The target is mRNA interferase from Curtobacterium sp. Leaf261.

Target sequence: MVIRRGDVHWARLTQTDGLVKRRPVLVVQADRFNRSRIGSVLVVPLTSNTAAGEYPGNVFVPSSVSGLARDSVVTTPEVRSLQRHEVDERIAELPLSLVRDVDRGLRLVLGL

Starting antibody Fv, numbered sequentially along each chain: VH: EVQLLESGGGLVQPGGSLRLSCAASGFPFEFMRMNWVRQAPGKGLEWVSSIDFDGDETYYADSVKGRFTISRDNSKNTLYLQMNSLRAEDTAVYYCAGEYSNGRLGVWGQGTTVTVSS VL: DIQMTQSPSSLSASVGDRVTITCRSSQRIEGEVNWYQQKPGKAPKLLIFVTTVLASGVPSRFRGSGSETDFTLTISGLQPEDSATYYCQQGYSDVLTFGGGTKVEIK

Co-folded model of the target and the binder:
């Protein structure tokens, strides 16, 4: 499976209650790392709680763009490291305009 | 209460300069991409310029490139527009606006009027 | 720069009517069209973003649609307070651009 920065994938995430749920995630790891033998992938989850789109650094993603059933928000503070085998099939590739919005949000929340 | 308040407008001769200010309160200005949008009398909206949250990236409409400079001071929650080499076609109401994702301008000030005439 | 061509430039309609405003982009913009309402003497107000999503507090009689280069704002059941000028705007490029505006008047 090819993992690329800017792609939305299904992934298996451990929730705060310890249950594992299948959630959509955006790959934010640089492609140089994605093409390497590293076993981990940095991702940001998408949430269907669209009110989160009002938070600075978060990015609203319409369902027509994500390929998901509902509108969603990339929650840039929630960067996660997953094992490569926890990342499942690709759903969509985000337009470059939205990837730029995510890049700005990551710079804001990470202090870069 | 979210508020953006523009100031610094006035009457100026062609070739002159003005600096506009936009004071922000009630929202996280230091985290927001900010914009200037203008409207000539009886005309539509024209985007002028934008600046990223830290000032690192700036963008300009072709009609103002080289003459206008957008800047911000996050310690003062203030956005600026330095306007040089002003022309009659720069006559407009100038709005500042806060940008969310997707290029949407969700917060607007009430505008300040710039008149460029002999 | 991405040009946004808006039509009509003005229209007149009665309370209760369905009105349609169109906006065409000079290139594909991935549905990143925002719509604004502006009343005389006031700043614009965001109505709809990314083609279809209602901004907070906007009545459901406002609807957005479209794809690729052709986008539409529809007001179903026009109300007196909807008398205003409406603008489309693309958010696809870092250089934003607006349509020319559509003035909606109540008969």
């Amino acid at each position: 499976m090819v993992i690329r920065r800017g792609d939305v994938h299904w992934a298996r995430l451990t929730q705060t209650d310890g249950l594992v749920k299948r959630r959509p995630v955006l790959v934010v790891q640089a492609d140089r790392f994605n093409r390497s033998r590293i076993g981990s992938v940095l991702v940001v989850p998408l949430t269907s709680n669209t009110a989160a789109g009002e938070y600075p650094g978060n990015v609203f993603v319409p369902s027509s763009v994500s390929g998901l059933a509902r509108d969603s928000v990339v929650t840039t503070p929630e960067v996660r490291s997953l094992q490569r085998h926890e990342v499942d099939e690709r759903i969509a590739e985000l337009p470059l305009s939205l990837v730029r919005d995510v890049d700005r949000g990551l710079r804001l929340v990470l202090g870069l | 209460e979210v508020q953006l308040l523009e100031s610094g407008g006035g009457l100026v001769q062609p070739g002159g300069s003005l600096r506009l200010s936009c004071a922000a309160s009630g929202f996280p200005f230091e985290f927001m991409r900010m914009n200037w949008v203008r409207q000539a009398p009886g005309k539509g909206l024209e985007w002028v310029s934008s600046i990223d949250f830290d000032g690192d990236e700036t963008y300009y409409a072709d009609s103002v490139k080289g003459r206008f400079t957008i800047s911000r001071d996050n310690s003062k929650n203030t956005l600026y527009l330095q306007m040089n080499s002003l022309r009659a076609e720069d006559t407009a109401v100038y709005y500042c606006a806060g940008e969310y994702s997707n290029g949407r301008l969700g917060v607007w000030g009430q505008g300040t009027t710039v008149t460029v005439s002999s | 720069d991405i040009q946004m061509t808006q039509s009509p430039s003005s229209l007149s309609a009665s309370v209760g009517d369905r009105v349609t405003i169109t906006c065409r982009s000079s290139q594909r913009i991935e549905g990143e069209v925002n719509w604004y309402q502006q009343k005389p003497g006031k700043a614009p107000k965001l109505l709809i973003f990314v083609t279809t999503v209602l901004a907070s507090g906007v009545p459901s009689r406002f609807r957005g649609s479209g794809s690729e280069t052709d986008f539409t704002l529809t007001i179903s059941g026009l109300q007196p307070e909807d008398s205003a000028t409406y603008y489309c705007q693309q958010g696809y490029s870092d250089v934003l651009t607006f349509g020319g505006g559509t003035k909606v008047e109540i008969k």

None of these antibodies has been made or tested, so every structure and binding effect here is a prediction.

## Two leucines and a lysine

How does a variant with heavy-chain F31L and Y100L plus light-chain E32K compare with the starting Fv? It is predicted to bind worse, so the starting Fv remains the working design.

Light-chain K32 gains a salt bridge to target D101, and heavy-chain L31 still rests against target P56 and L108. However, heavy-chain L100 gives up most of the tyrosine's contact with target E54, and heavy-chain D56 loses its salt bridge to target R107. No single mutation can take the blame.

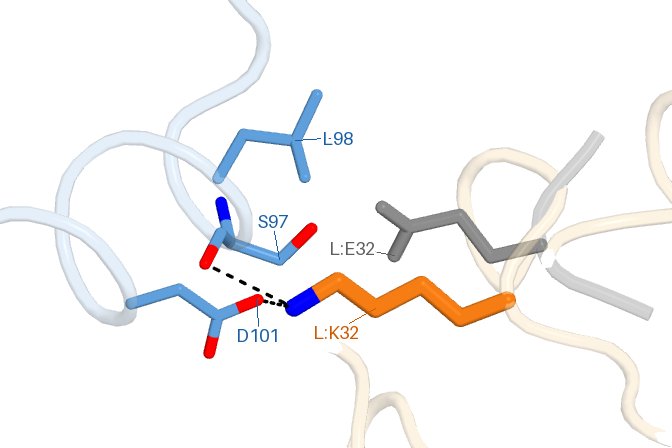
Light-chain E32K near target S97, L98 and D101, with the old side chain gray, the new one orange and target residues blue. Each close-up shows one of several predicted models, with close polar atoms joined by dashes; the text goes by what most predictions agree on, which may be fewer bonds.

## Glutamate, methionine and leucine

What should we expect from heavy-chain D52E with light-chain E32M and Y92L? Weaker predicted binding, and the variant is set aside.

Heavy-chain E52 keeps the salt bridge to target R104, and light-chain L92 preserves the contacts with target S97 and R100. Light-chain M32 stays against target L98 but drops the hydrogen bond to S97, a plausible cost that this variant does not isolate.

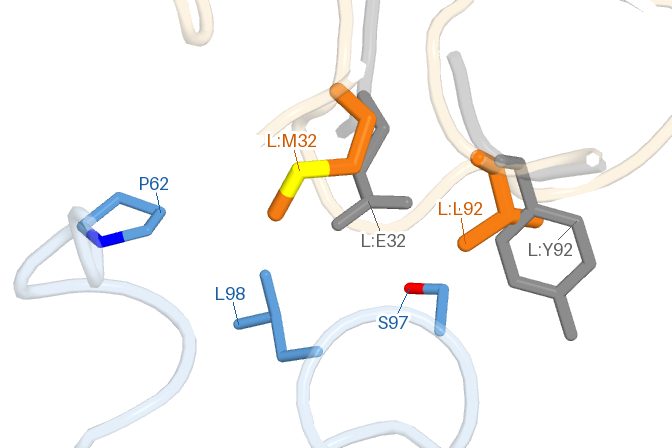
Light-chain E32M and Y92L with target P62, S97 and L98.

## Reversing a charge in CDR-L3

Is light-chain D94K bad news for binding? Yes, it is predicted to be far worse, so the aspartate stays.

Light-chain D94 forms a salt bridge with target R104. With lysine there, the antibody cannot be placed reliably on the target. The likely reason is repulsion from a patch that carries both target R100 and R104.

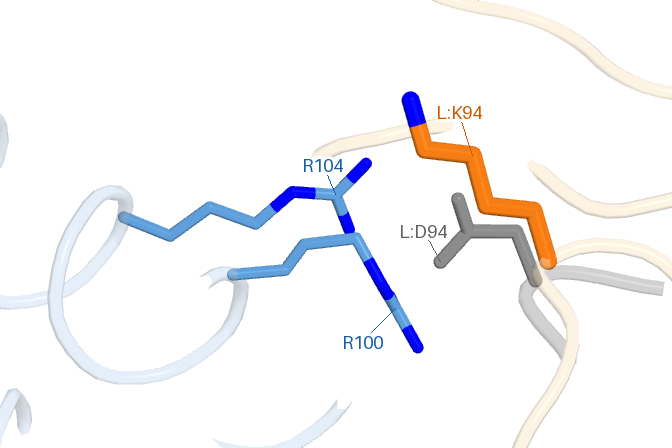
Light-chain D94K with target R100 and R104.

## A larger ring in CDR-H2

Would heavy-chain Y59W help the antibody engage its target? No, it is expected to hinder binding and is not kept.

The tyrosine only grazes target R104, and the tryptophan finds no lasting contact. So small a change at the interface does not readily explain the drop.

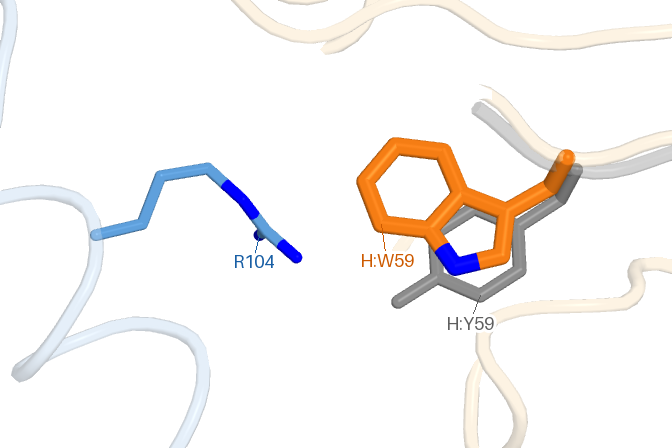
Heavy-chain Y59W beside target R104.

## Changes in three loops

Do heavy-chain S101N and light-chain E32K and V53L increase affinity? Yes, an increase is predicted, and this variant becomes the working design.

Heavy-chain S101 touches target V59 and hydrogen-bonds to the backbone of F60. Asparagine, whose amide can both donate and accept hydrogen bonds, instead engages the target backbone at G53, Y55, G57 and N58. Light-chain K32 trades a hydrogen bond to target S97 for a salt bridge to D101, while light-chain L53 extends its packing from target F60 to P62 and D71.

These gains appear to outweigh a few losses, including the bridge from heavy-chain D56 to target R107. The credit is shared, and light-chain E32K also appears in the first variant, which is predicted to bind more weakly.

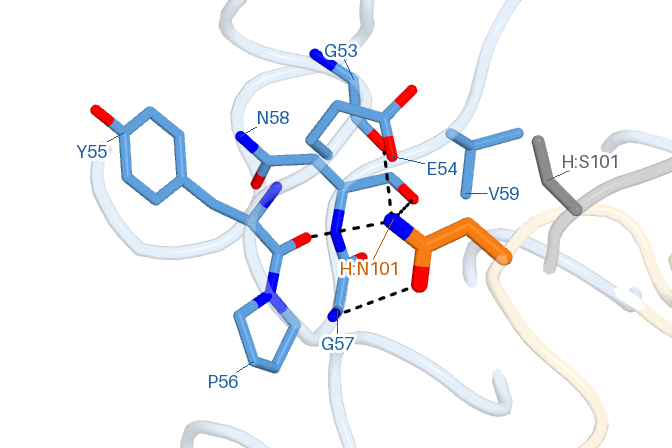
Heavy-chain S101N with the target stretch from G53 to V59.

## An acid in CDR-L2

Could light-chain T52D boost binding? No, predicted binding falls, and the threonine stays.

Light-chain T52 just brushes target P62, and aspartate brushes P62 and S64. A charge brought near the interface without a partner may be costly, but these faint contacts do not settle the matter.

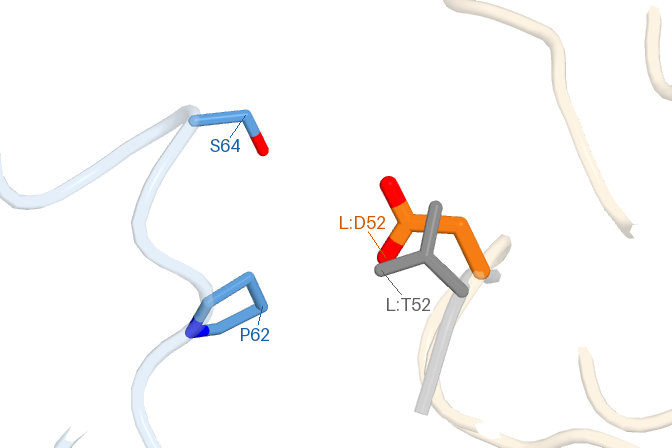
Light-chain T52D with target P62 and S64.

## Aspartate, leucine and histidine

Is binding tighter or looser with heavy-chain R33D and N102L plus light-chain E30H? Far looser in the prediction, so none of the three is kept.

No dependable complex emerges, leaving only the old contacts as clues. Heavy-chain N102 hydrogen-bonds to the backbone of target F60, and light-chain E30 to target L96 and S97. Disturbing those bonds may outweigh any relief from removing the like-charge pairing of heavy-chain R33 and target R104.

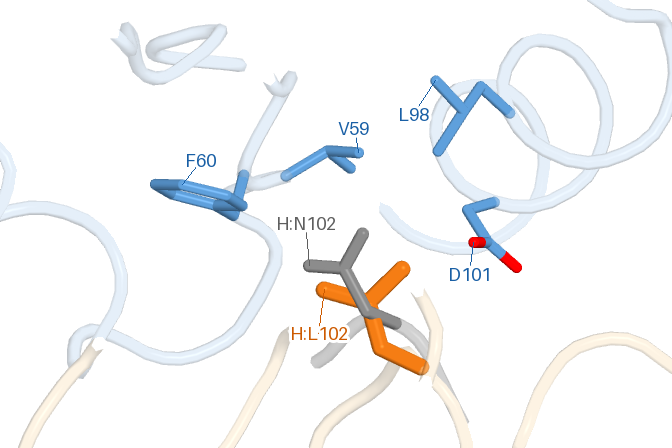
Heavy-chain N102L with target V59, F60, L98 and D101.

## A polar ring in CDR-H2

What does heavy-chain F53H do to binding strength? Probably nothing: the prediction is about level, and the working design is unchanged.

Phenylalanine lies against target R107 and L108, whereas the smaller histidine keeps only L108. That suggests the packing against R107 contributes little.

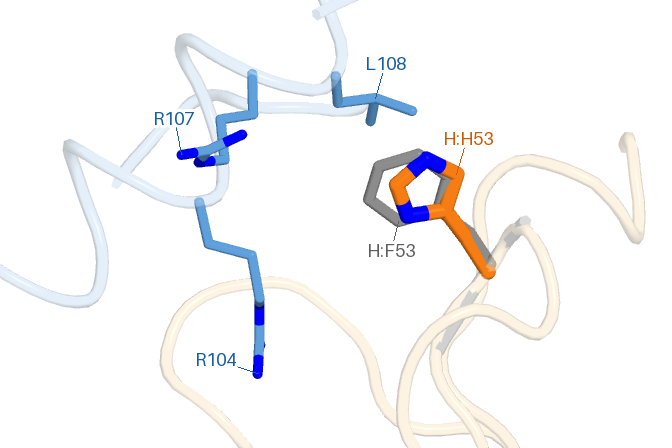
Heavy-chain F53H with target R104, R107 and L108.

## CDR-H3 and the framework

Are heavy-chain N101K and R104N, with light-chain F49M, bad news? Yes, predicted binding falls sharply, and the variant is dropped.

In the working design, heavy-chain N101 bonds to the target backbone, heavy-chain R104 forms a salt bridge with target E54, and light-chain F49 meets target F60. With all three replaced, no trustworthy binding arrangement is found, and their separate costs cannot be read.

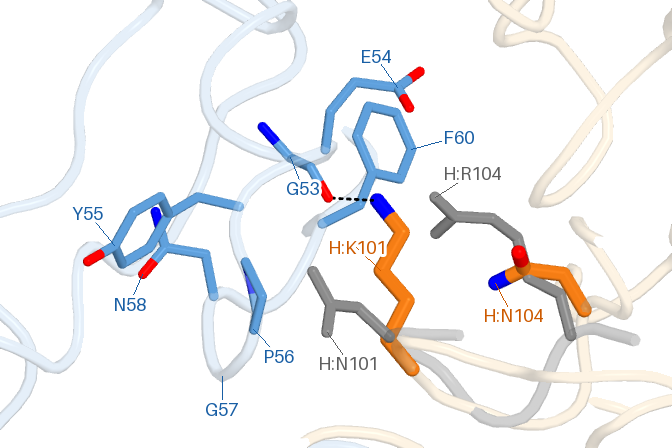
Heavy-chain N101K and R104N with target G53 through N58 and F60.

## Leucine in CDR-H3

Would heavy-chain Y100L help on its own? Yes, it is predicted to help, and it joins the working design.

The tyrosine by now only skims target E54, and leucine makes no consistent contact, so the contacts do not explain the gain. An effect on loop shape is possible. This mutation is also part of the first variant, which shows that a losing combination can hide a useful change.

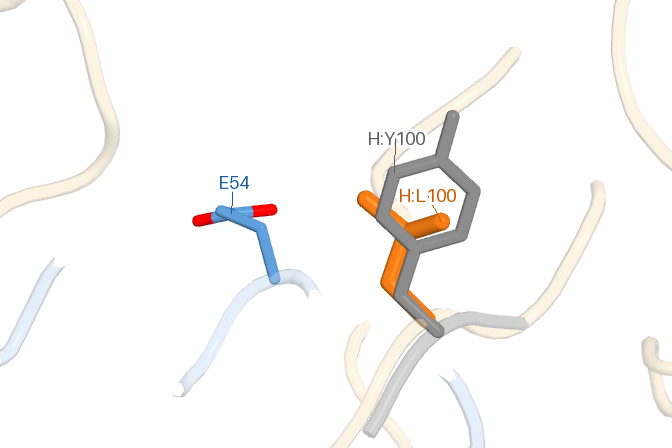
Heavy-chain Y100L beside target E54.

## A leucine and two histidines

Do heavy-chain F31L, M32H and F53H raise affinity? Yes, modelled affinity rises, and all three are carried forward.

Heavy-chain L31 keeps the packing against target P56 and L108, and heavy-chain H53 keeps L108. Heavy-chain H32 lightly touches target P56, where methionine has no stable contact. Nearby, heavy-chain N101 gains a hydrogen bond to the backbone of target G57, and heavy-chain N102 regains contact with target V59. The benefit may therefore come indirectly, through the seating of CDR-H3.

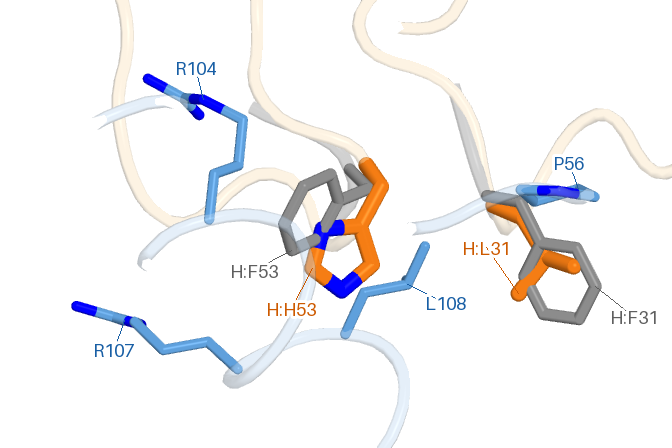
Heavy-chain F31L and F53H with target P56, R104, R107 and L108.

## A smaller framework residue

Could light-chain F49V strengthen binding? No, a large loss is predicted, so phenylalanine stays.

Valine still touches target F60, but contacts shift elsewhere. Although CDR-H3 picks up some packing, heavy-chain N101 loses its hydrogen bonds to target G53 and Y55, and heavy-chain L31 leaves target L108. The aromatic ring may hold the Fv at an angle that lets those contacts form.

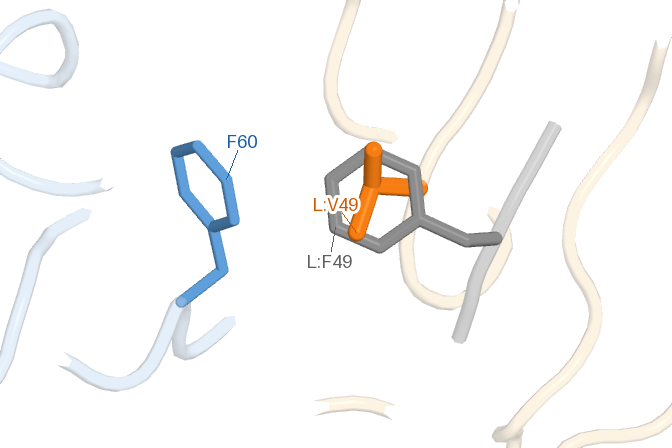
Light-chain F49V beside target F60.

## Three light-chain changes

How does a variant with light-chain F49L, Y92Q and D94W fare against the working design? Its computed binding is much worse, and the working design stands.

Light-chain L49 still meets target F60, and light-chain W94 lies against target R104, which the aspartate no longer steadily contacts. Light-chain Q92, however, loses most of the packing on target S97 and the backbone hydrogen bond to R100. Removing two established aromatic rings is a plausible cause, though the tryptophan may contribute too.

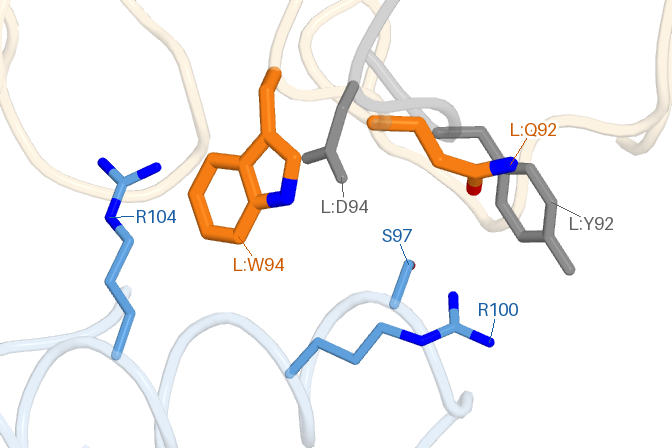
Light-chain Y92Q and D94W with target S97, R100 and R104.

## Alanine in CDR-L2

What, if anything, should light-chain T51A do? Probably nothing, as predicted binding is about the same, and it is not adopted.

Neither threonine nor alanine holds a contact with the target, which fits the indifference.

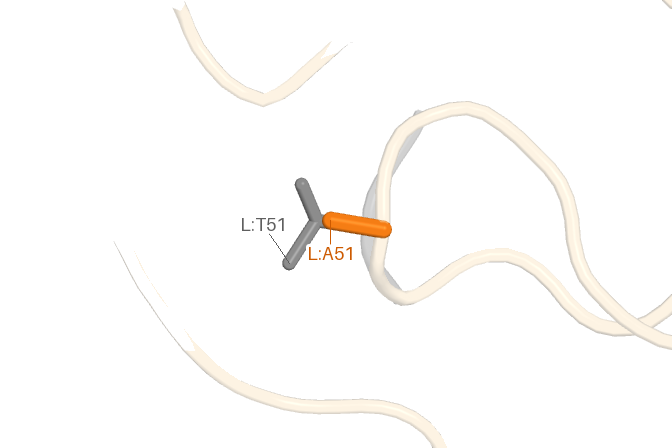
Close-up of light-chain T51A.

## Isoleucine in CDR-H2

Is heavy-chain D54I bad news? It is predicted to be neither good nor bad, and the aspartate stays.

Heavy-chain D54 forms a salt bridge with target R107 in the starting Fv, but has no persistent contact in the working design. Isoleucine makes none either, so there is apparently little to lose.

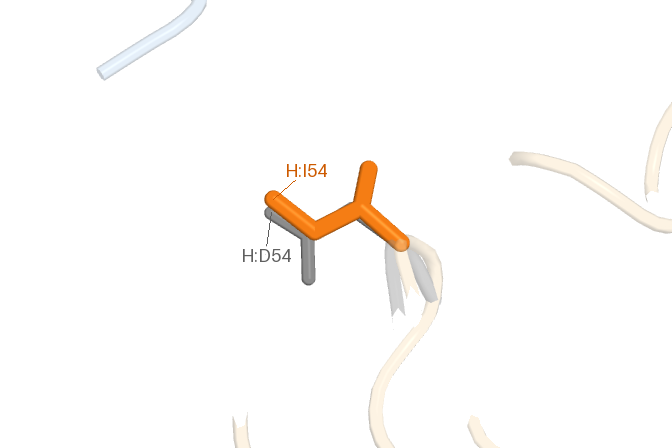
Close-up of heavy-chain D54I.

## Phenylalanine again in CDR-H1

Would the reversion heavy-chain L31F help engagement? No, modelled binding seems unaffected, and leucine remains.

Both side chains sit against target P56 and L108, so either hydrophobic shape seems to serve. This also suggests that heavy-chain F31L does not by itself drive the gain seen with the two histidines.

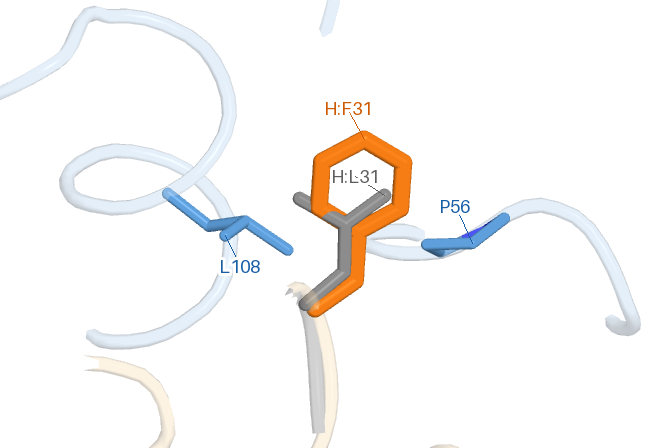
Heavy-chain L31F with target P56 and L108.

## Valine in CDR-H3

Is heavy-chain R104V expected to increase affinity? No, a steep decrease is expected, and arginine is retained.

The arginine's salt bridge to target E54 disappears, and valine makes no lasting contact in its place. Heavy-chain N101 also loses hydrogen bonds to target Y55 and G57, and new contacts from heavy-chain N102 evidently do not compensate. The charge pair probably helps anchor the whole loop.

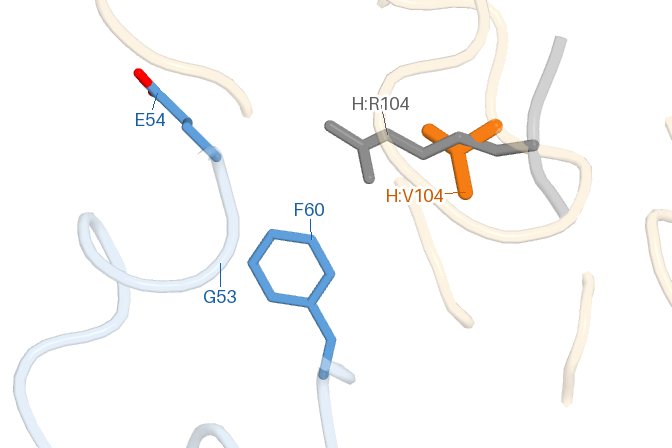
Heavy-chain R104V with target G53, E54 and F60.

## Valine in CDR-L1

Could light-chain G31V boost binding? Yes, a boost is predicted, and the mutation enters the working design.

Glycine has no side chain to offer, whereas valine reaches target V65. This added hydrophobic contact seems to be worth more than the packing that neighboring light-chain E30 loses with target S97.

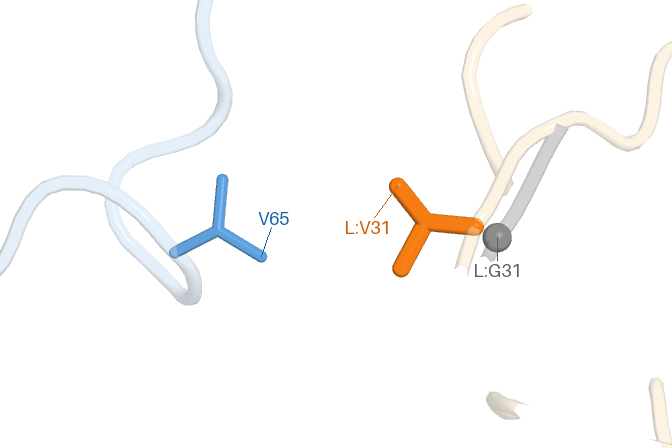
Light-chain G31V beside target V65.

## What this target wants

The best design carries heavy-chain F31L, M32H, F53H, Y100L and S101N with light-chain G31V, E32K and V53L. It is predicted to bind far better than the starting Fv, with a confidently modelled interface.

Final sequence: VH: EVQLLESGGGLVQPGGSLRLSCAASGFPFELHRMNWVRQAPGKGLEWVSSIDHDGDETYYADSVKGRFTISRDNSKNTLYLQMNSLRAEDTAVYYCAGELNNGRLGVWGQGTTVTVSS VL: DIQMTQSPSSLSASVGDRVTITCRSSQRIEVKVNWYQQKPGKAPKLLIFVTTLLASGVPSRFRGSGSETDFTLTISGLQPEDSATYYCQQGYSDVLTFGGGTKVEIK

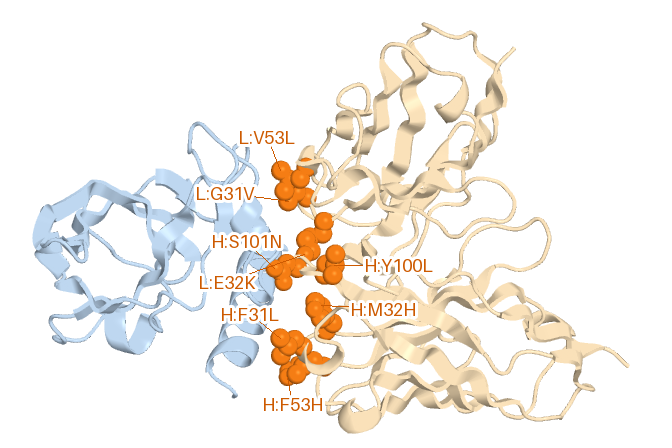
The final complex, with the target pale blue, the antibody pale orange and side chains that differ from the start as orange spheres.

The predictions favor a polar CDR-H3 grip on target residues 53 to 60. That means arginine at heavy-chain 104 to pair with target E54, and asparagines at heavy-chain 101 and 102 to bond to the target backbone. Beside it, they favor hydrophobic cover for target F60, P62 and V65, supplied by an aromatic light-chain F49 along with light-chain V50, L53 and V31. Along target residues 95 to 101, the favored design uses light-chain E30 for hydrogen bonds, light-chain K32 for a salt bridge and light-chain Y92 for packing.

Among these, single mutations support heavy-chain R104 and light-chain F49 and V31, while the rest depend on combined variants or modelled contacts. Leucine is also preferred to tyrosine at heavy-chain 100. Heavy-chain 31, 53 and 54 and light-chain 51 tolerate the substitutions tried.

The predictions argue most strongly against shrinking light-chain F49, replacing heavy-chain R104, or putting a positive charge at light-chain 94 near the target's arginines. Aspartate at light-chain 52 and tryptophan at heavy-chain 59 are also disfavored.